# A nanobody on the helices of a chorismate mutase domain

The starting design is a 121-residue nanobody that lies across a mostly helical surface of a chorismate mutase domain-containing protein from Fructilactobacillus lindneri. All structures and binding effects described here come from prediction rather than measurement.

Target: MSELNAWRTQIDEIDEQLLTLLHQRFKIAQEIARYKQHHQLPILNQGREMEVLQHVNLATTDASEQEHLSSIYQKIMAETRQSETDKGE

Starting design: QVQLQESGGGLVQAGGSLRLSCAASGTTDGILLMGWYRQAPGKEREFVAAIISSGYSKYADSVKGRFTISRDNAKNTVYLQMNSLKPEDTAVYYCAVQRLNEVTQKISRYWGQGTQVTVSS

Backbone model:
């Protein structure tokens, strides 16, 4: 079982990095939302979200990975929009 | 639904050139990625090139420097310029499109029927 424990340790280290990057991404998204509110711009930008998904799909050539990464990024963007709406209290 | 119409395949001698086209029609809003794959007899389908609406593109190592992908966003058409063709490029070339359905939020992949490219030595 030492191989399995080593792989789980590697995943744990990767997950720490992912969480740091996601936190930073949410923080930047909050700054963008505040800027948009100050300048009376719409919160949702479907053109920008389409660009993000385009780059996600270009990042790999494996069809299954493209599907999984696209689904993950759709969720990231959806939670980001929900977070911005909740903070507008 | 996306319908894909491929053209431009054929027989060419080694060192020659061909230009493939693939026009997407039907429900074409939400196209994320357009690209080309190929499949030689007895081999797995392999990636050739892909492009997004901004013009950013990616190529398989085996075709870099010889093939150029481009697209016309207004016509929803993708092109593959294939130069310095080799017998190893002989394959059926498939157009592929990924599209986001904005109503359902589902991402779907569509394939063309394929076009034969044969490179003789």
């Amino acid at each position: 079982m030492s191989e399995l424990n080593a792989w789980r340790t590697q995943i744990d280290e990767i997950d720490e990095q992912l969480l740091t990057l996601l936190h930073q991404r949410f923080k930047i998204a909050q700054e963008i939302a505040r800027y948009k509110q100050h300048h009376q711009l719409p919160i949702l930008n479907q053109g920008r979200e389409m660009e993000v998904l385009q780059h996600v799909n270009l990042a790999t050539t494996d069809a299954s990975e493209q599907e999984h990464l696209s689904s993950i990024y759709q969720k990231i963007m959806a939670e980001t929009r929900q977070s911005e709406t909740d903070k507008g209290e | 639904q996306v319908q894909l119409q491929e053209s431009g395949g054929g027989l060419v001698q080694a060192g020659g050139s061909l230009r493939l086209s693939c026009a997407a029609s039907g429900t074409t809003d939400g196209i994320l990625l357009m690209g080309w794959y190929r499949q030689a007899p007895g081999k797995e389908r392999e990636f050739v090139a892909a492009i997004i609406s901004s013009g950013y593109s990616k190529y398989a190592d085996s075709v870099k420097g010889r093939f150029t992908i481009s697209r016309d966003n207004a016509k929803n058409t993708v092109y593959l310029q294939m130069n310095s063709l080799k017998p190893e490029d002989t394959a059926v070339y498939y157009c592929a499109v990924q599209r986001l359905n904005e109503v359902t939020q589902k991402i779907s992949r569509y394939w063309g029927q394929g076009t034969q490219v044969t490179v003789s030595s």

Numbering runs sequentially along each chain, not by an antibody scheme, and residues are the binder's unless marked as the target's. In CDR1, Leu32 rests on target Met50 and Gln54, and Leu33 on target Asn57 and Leu58. CDR2 covers the target from Gln54 to Ala59, framework Phe47 meets target Thr61, and Gln98 and Arg109 of CDR3 hydrogen-bond to target Gln66. Each design is made from, and compared with, the best so far, called the working design.

## The CDR loops along the target's helices

Q: Is complex formation predicted to be favoured or disfavoured by p.Leu33Tyr, p.Glu102Asp and p.Arg109Gly together?

A: Neither, so the start remains the working design. Tyr33 keeps leucine's contacts and adds packing and a hydrogen bond with target Gln66. In CDR3, Gly109 loses arginine's hold on target Ala63 and Gln66 but bonds through its backbone to target Glu67, while residue 102 makes no lasting contact in either form. Gains and losses may cancel.

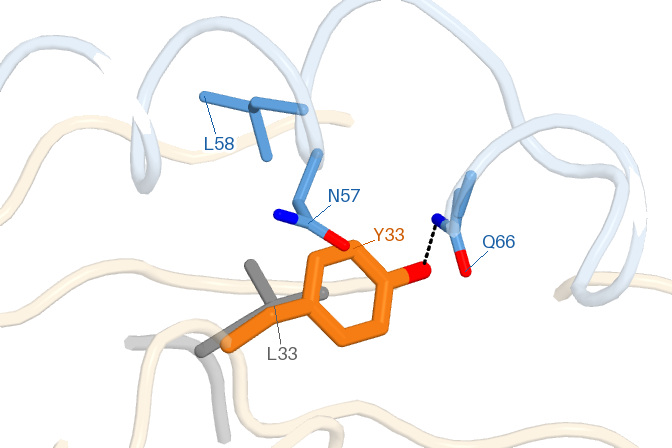
p.Leu33Tyr beside target Asn57, Leu58 and Gln66, with the old side chain gray, the new one orange and target residues blue. These views use one predicted model apiece and draw its polar contacts as dashes; a bond that most other predictions lack is treated as absent in the text.

Q: Does the p.Lys58Tyr design retain less predicted affinity than the working design?

A: Yes, far less. Lys58 in CDR2 lays its hydrocarbon stem on target Leu58 and hydrogen-bonds to the backbone of target Ala59. Tyrosine yields no reliable pose, perhaps because a stiff ring cannot do both jobs.

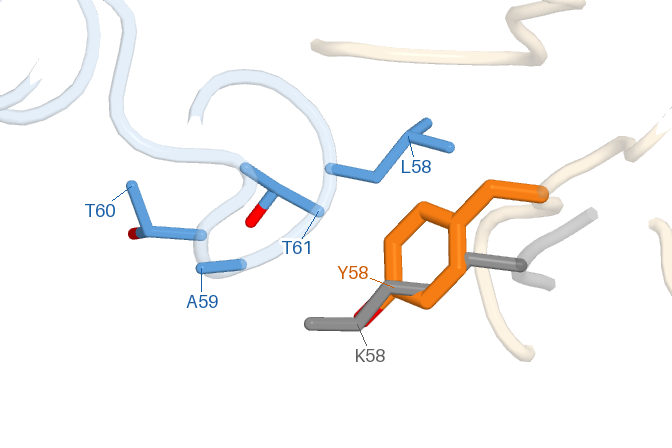
p.Lys58Tyr with target Leu58, Ala59, Thr60 and Thr61.

Q: Can you tell me if p.Ile52His compromises modelled binding?

A: It does, severely. Ile52 in CDR2 nestles against target Gln54, His55 and Leu58, whereas the histidine design cannot be placed with confidence. A flat, polar ring probably fits this spot poorly.

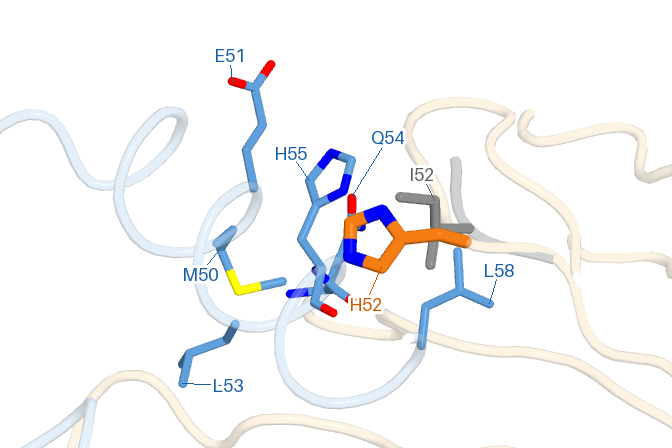
p.Ile52His laid onto the earlier design's pose, near target Gln54, His55 and Leu58.

Q: Does p.Arg109Gln weaken predicted binding?

A: No, it looks unaffected, and the working design stands. Gln109 only grazes target Ala63 and Gln66, losing arginine's hydrogen bond. New contacts may compensate: Tyr37 bonds to the backbone of target Thr61, Gln98 packs against target Gln66, and Ile107 meets target Ser70.

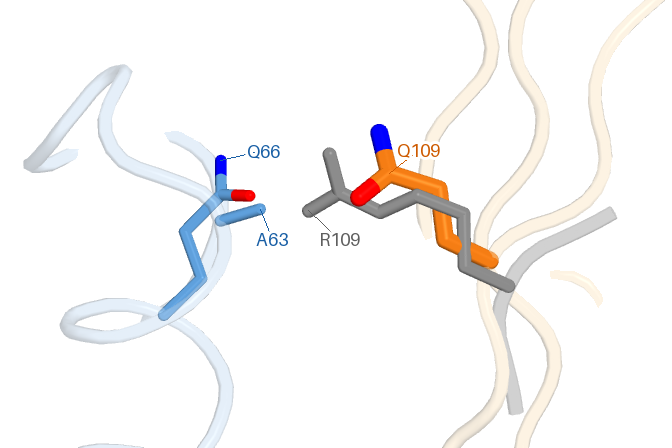
p.Arg109Gln with target Ala63 and Gln66.

Q: What is the call on p.Leu33Asn: keep, cut or indifferent?

A: Cut; predicted binding worsens. Leucine's packing against target Asn57 and Leu58 gives way to an uncertain pose. Lost nonpolar contact may contribute, but one substitution cannot show that this position must be hydrophobic.

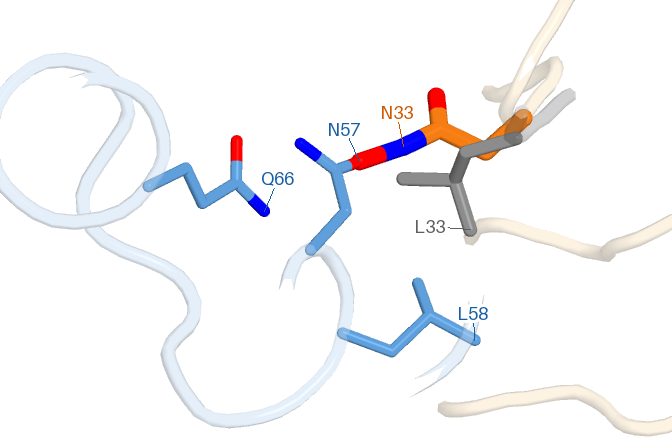
p.Leu33Asn with target Asn57, Leu58 and Gln66.

Q: Do p.Ile52Tyr, p.Ser57Ile and p.Ile107Phe together favour or disfavour the modelled complex?

A: They strongly disfavour it, leaving no dependable pose. Ser57 in CDR2 only brushes target Leu58, as Ile107 in CDR3 does target Glu67 and Ser70. Replacing the well-packed Ile52 with another ring is a plausible cause, though the mutations cannot be separated.

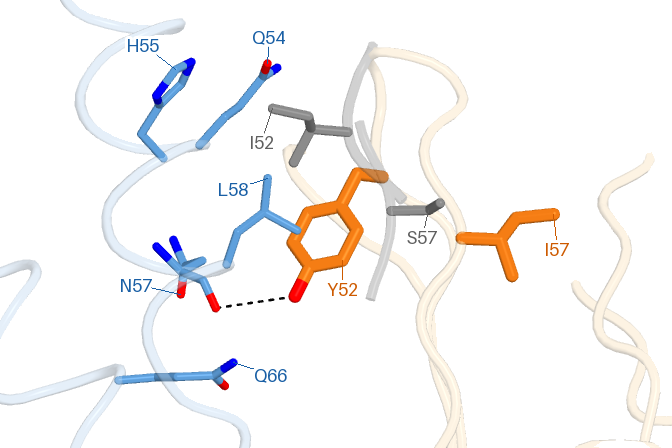
p.Ile52Tyr and p.Ser57Ile near target Gln54, His55, Asn57 and Leu58.

Q: Does the design with p.Gly30Asp, p.Ile51Pro and p.Tyr56Gly retain less predicted affinity?

A: Yes, and its placement is uncertain. Gly30 and Ile51 have only glancing contact with target Met50 and Leu58, respectively, while Tyr56 leans on target His55. Removing that ring, constraining CDR2 with proline or putting a charge beside methionine could each hurt.

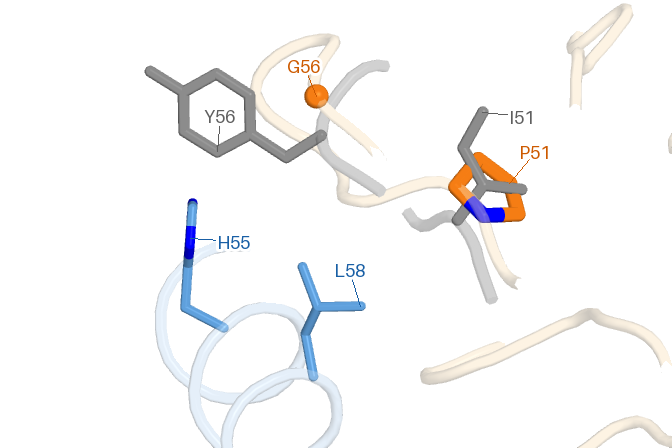
p.Tyr56Gly and p.Ile51Pro laid onto the earlier design's pose, with target His55 and Leu58.

Q: Does p.Leu32Tyr compromise computed binding?

A: Yes, badly. Leu32 fits against target Met50 and Gln54, but no convincing pose emerges with tyrosine. Its longer, rigid side chain may crowd the helix.

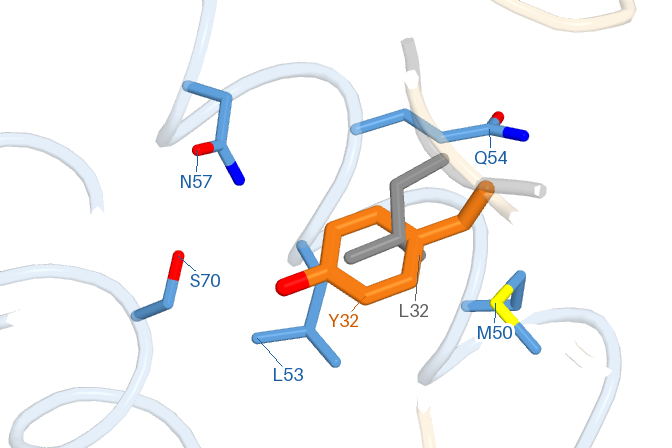
p.Leu32Tyr near target Met50, Leu53, Gln54 and Asn57.

## CDR3, CDR1 and the neighbouring contacts

Q: Does p.Gln105Lys weaken predicted binding?

A: No, it strengthens it, and this becomes the working design. Gln105 in CDR3 hardly reaches target Gln74, whereas Lys105 hydrogen-bonds to it through its own backbone. The benefit may therefore come from how the loop sits, rather than directly from the charge.

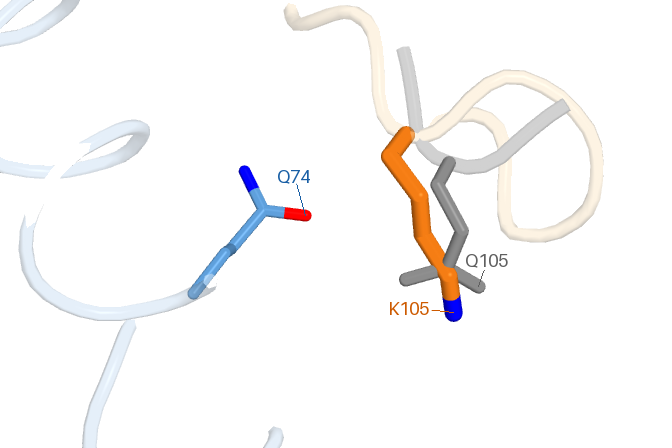
p.Gln105Lys with target Gln74.

Q: Should p.Leu32Arg be kept, cut or regarded with indifference?

A: Cut; modelled binding worsens sharply, with no trustworthy pose. Leu32 now touches target Leu53 as well as Met50 and Gln54. This largely nonpolar patch probably accommodates a long, charged side chain poorly.

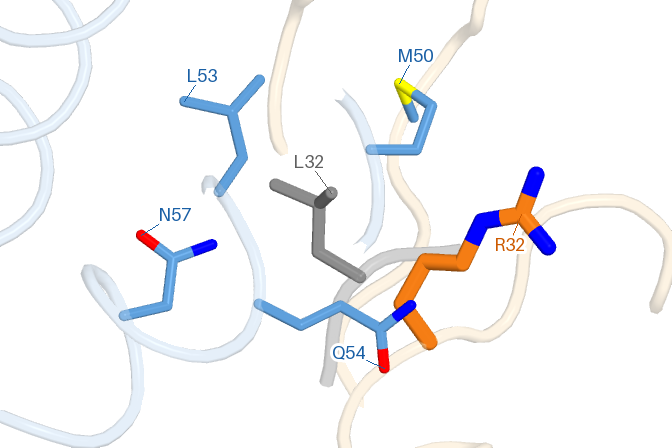
p.Leu32Arg with target Met50, Leu53, Gln54 and Asn57.

Q: Is complex formation predicted to be favoured or disfavoured by p.Arg109Ile?

A: Disfavoured. Ile109 makes no stable contact in place of arginine's with target Ala63 and Gln66, although Tyr37 gains a bond to the backbone of target Thr61. Glycine and glutamine are tolerated in earlier designs, so arginine is not essential; isoleucine's branched, greasy shape may be the problem.

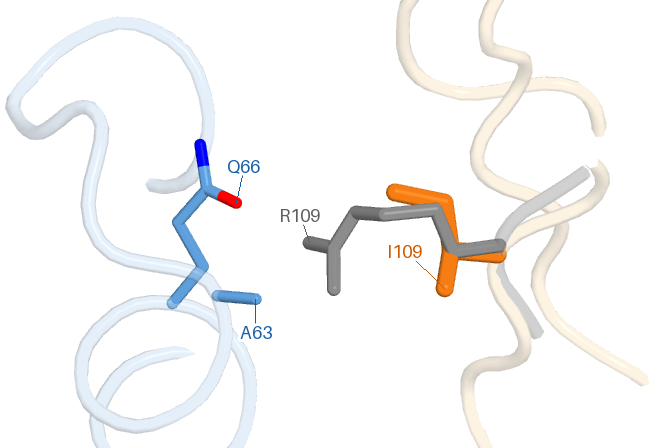
p.Arg109Ile with target Ala63 and Gln66.

Q: Does the p.Leu32Pro design retain less computed affinity than the working design?

A: Yes. Pro32 keeps contact with target Gln54 but loses target Met50 and Leu53. Leu100 moves onto those residues and the Ser53 backbone bonds to target Gln54, yet Lys105 loses its bond to target Gln74. Proline seems too short or too restrictive to replace leucine.

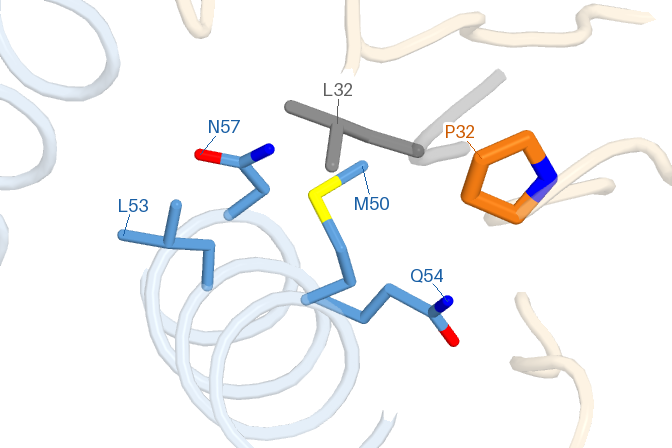
p.Leu32Pro with target Met50, Leu53, Gln54 and Asn57.

Q: Can you tell me if p.Lys58Phe compromises predicted binding?

A: It does, greatly, and the pose becomes unreliable. Phenylalanine cannot supply lysine's hydrogen bond to the backbone of target Ala59. Together with the tyrosine result, this suggests that a flexible chain with a donor tip suits the site better than a ring.

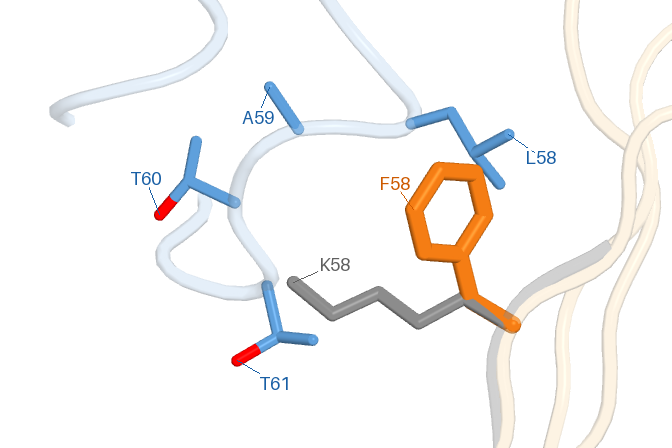
p.Lys58Phe laid onto the earlier design's pose, near target Leu58, Ala59 and Thr61.

Q: Does p.Gly30Leu weaken modelled binding?

A: No, it strengthens it, and the mutation joins the working design. Leu30 in CDR1 packs against target Met50, which glycine scarcely reaches, and probably buries more nonpolar surface. Lys106 and Ile107 also gain contacts around target Gln66 and Glu67, while Leu32 lets go of target Gln54 and Leu33 of target Asn57.

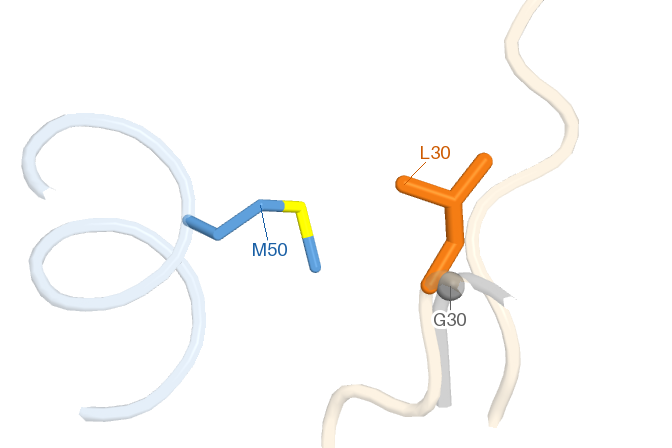
p.Gly30Leu with target Met50.

Q: What is the call on p.Leu33Ser, p.Leu100Phe and p.Lys106Arg together: keep, cut or indifferent?

A: Keep; predicted binding improves, and all three enter the working design. Ser33 trades packing on target Leu58 for a hydrogen bond to target Asn57. In CDR3, Phe100 settles against target Met50, Leu53 and Gln74, which leucine only skims, and Arg106 keeps lysine's contact with the acidic target Glu67. Leu32 also gains packing on target Gln54 and Asn57. The ring plausibly fills spare room, but no single mutation can take the credit.

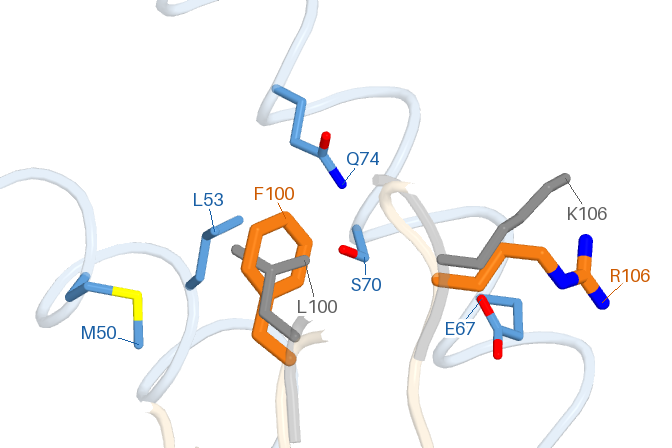
p.Leu100Phe and p.Lys106Arg with target Met50, Leu53, Glu67 and Gln74.

## CDR2 around target Gln54

Q: Is the modelled complex favoured or disfavoured by p.Ile52Thr?

A: Disfavoured. Thr52 holds on to target Gln54 and Leu58 but loses target His55. It is branched like isoleucine but smaller and more polar, so it probably underfills the site.

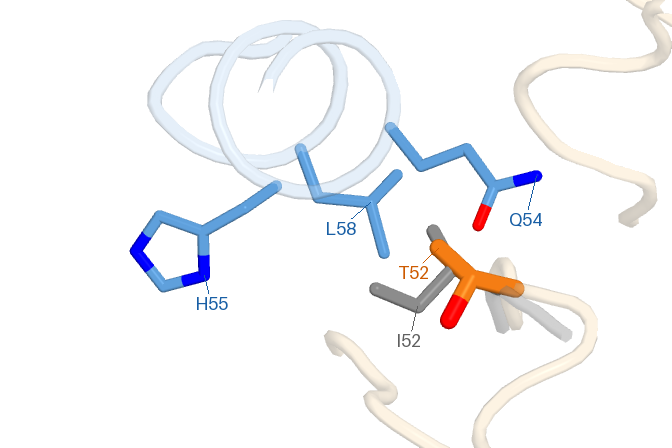
p.Ile52Thr with target Gln54, His55 and Leu58.

Q: Does the design with p.Leu30Gln, p.Ile52Glu and p.Lys105His retain less predicted affinity?

A: Yes, much less, with no credible pose. The mutations put polar groups where Leu30 meets target Met50 and Ile52 meets target Leu58, and replace the residue bonded to target Gln74. Burying glutamate could be costly, but its share is not isolated.

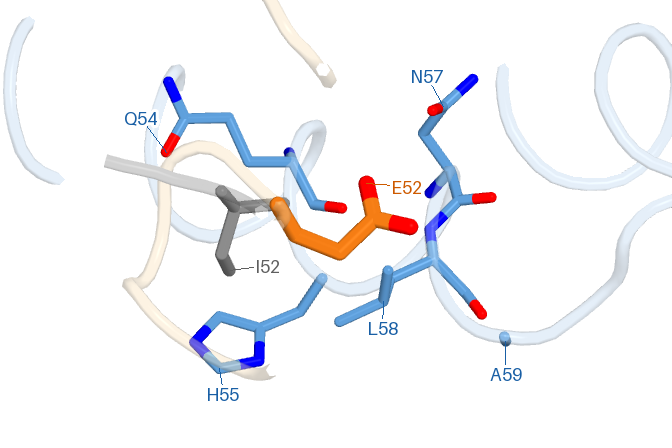
p.Ile52Glu laid onto the earlier design's pose, near target Gln54, His55 and Leu58.

Q: Does p.Ser53Arg compromise computed binding?

A: No, it stays about level, and the working design is unchanged. Ser53 hydrogen-bonds to target Gln54, while Arg53 makes only slight contact there, so that bond appears dispensable.

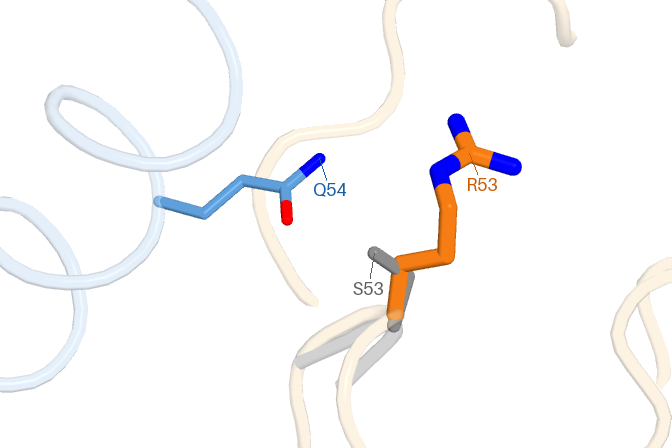
p.Ser53Arg with target Gln54.

## What this target wants

The best design carries p.Gly30Leu, p.Leu33Ser, p.Leu100Phe, p.Gln105Lys and p.Lys106Arg. Its predicted binding is far better than the start's, with moderate confidence in the modelled interface.

Final design: QVQLQESGGGLVQAGGSLRLSCAASGTTDLILSMGWYRQAPGKEREFVAAIISSGYSKYADSVKGRFTISRDNAKNTVYLQMNSLKPEDTAVYYCAVQRFNEVTKRISRYWGQGTQVTVSS

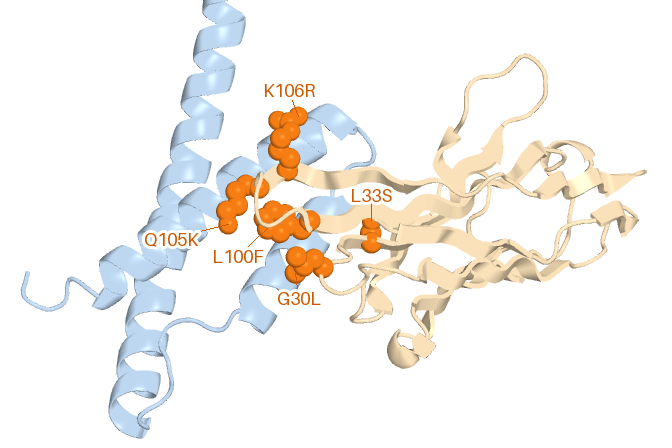
The whole final complex, with the target pale blue, the binder pale orange and side chains that differ from the start as orange spheres.

The predictions favour nonpolar cover for target Met50 and Leu53: leucine at binder positions 30 and 32, accompanied by Phe100. They favour isoleucine at 52 against target Gln54, His55 and Leu58, and lysine at 58 reaching the backbone of target Ala59. In CDR3 they favour Lys105, whose backbone bonds to target Gln74, while Arg106, Ile107 and Arg109 line the target from Ala63 to Glu67. Ser33 bonds to target Asn57, although it and the changes at 100 and 106 are supported only as a group.

Position 53 tolerates arginine, and 109 tolerates glutamine. The predictions argue against aromatic rings at 32, 52 and 58, arginine or proline at 32, threonine at 52, asparagine at 33 and isoleucine at 109.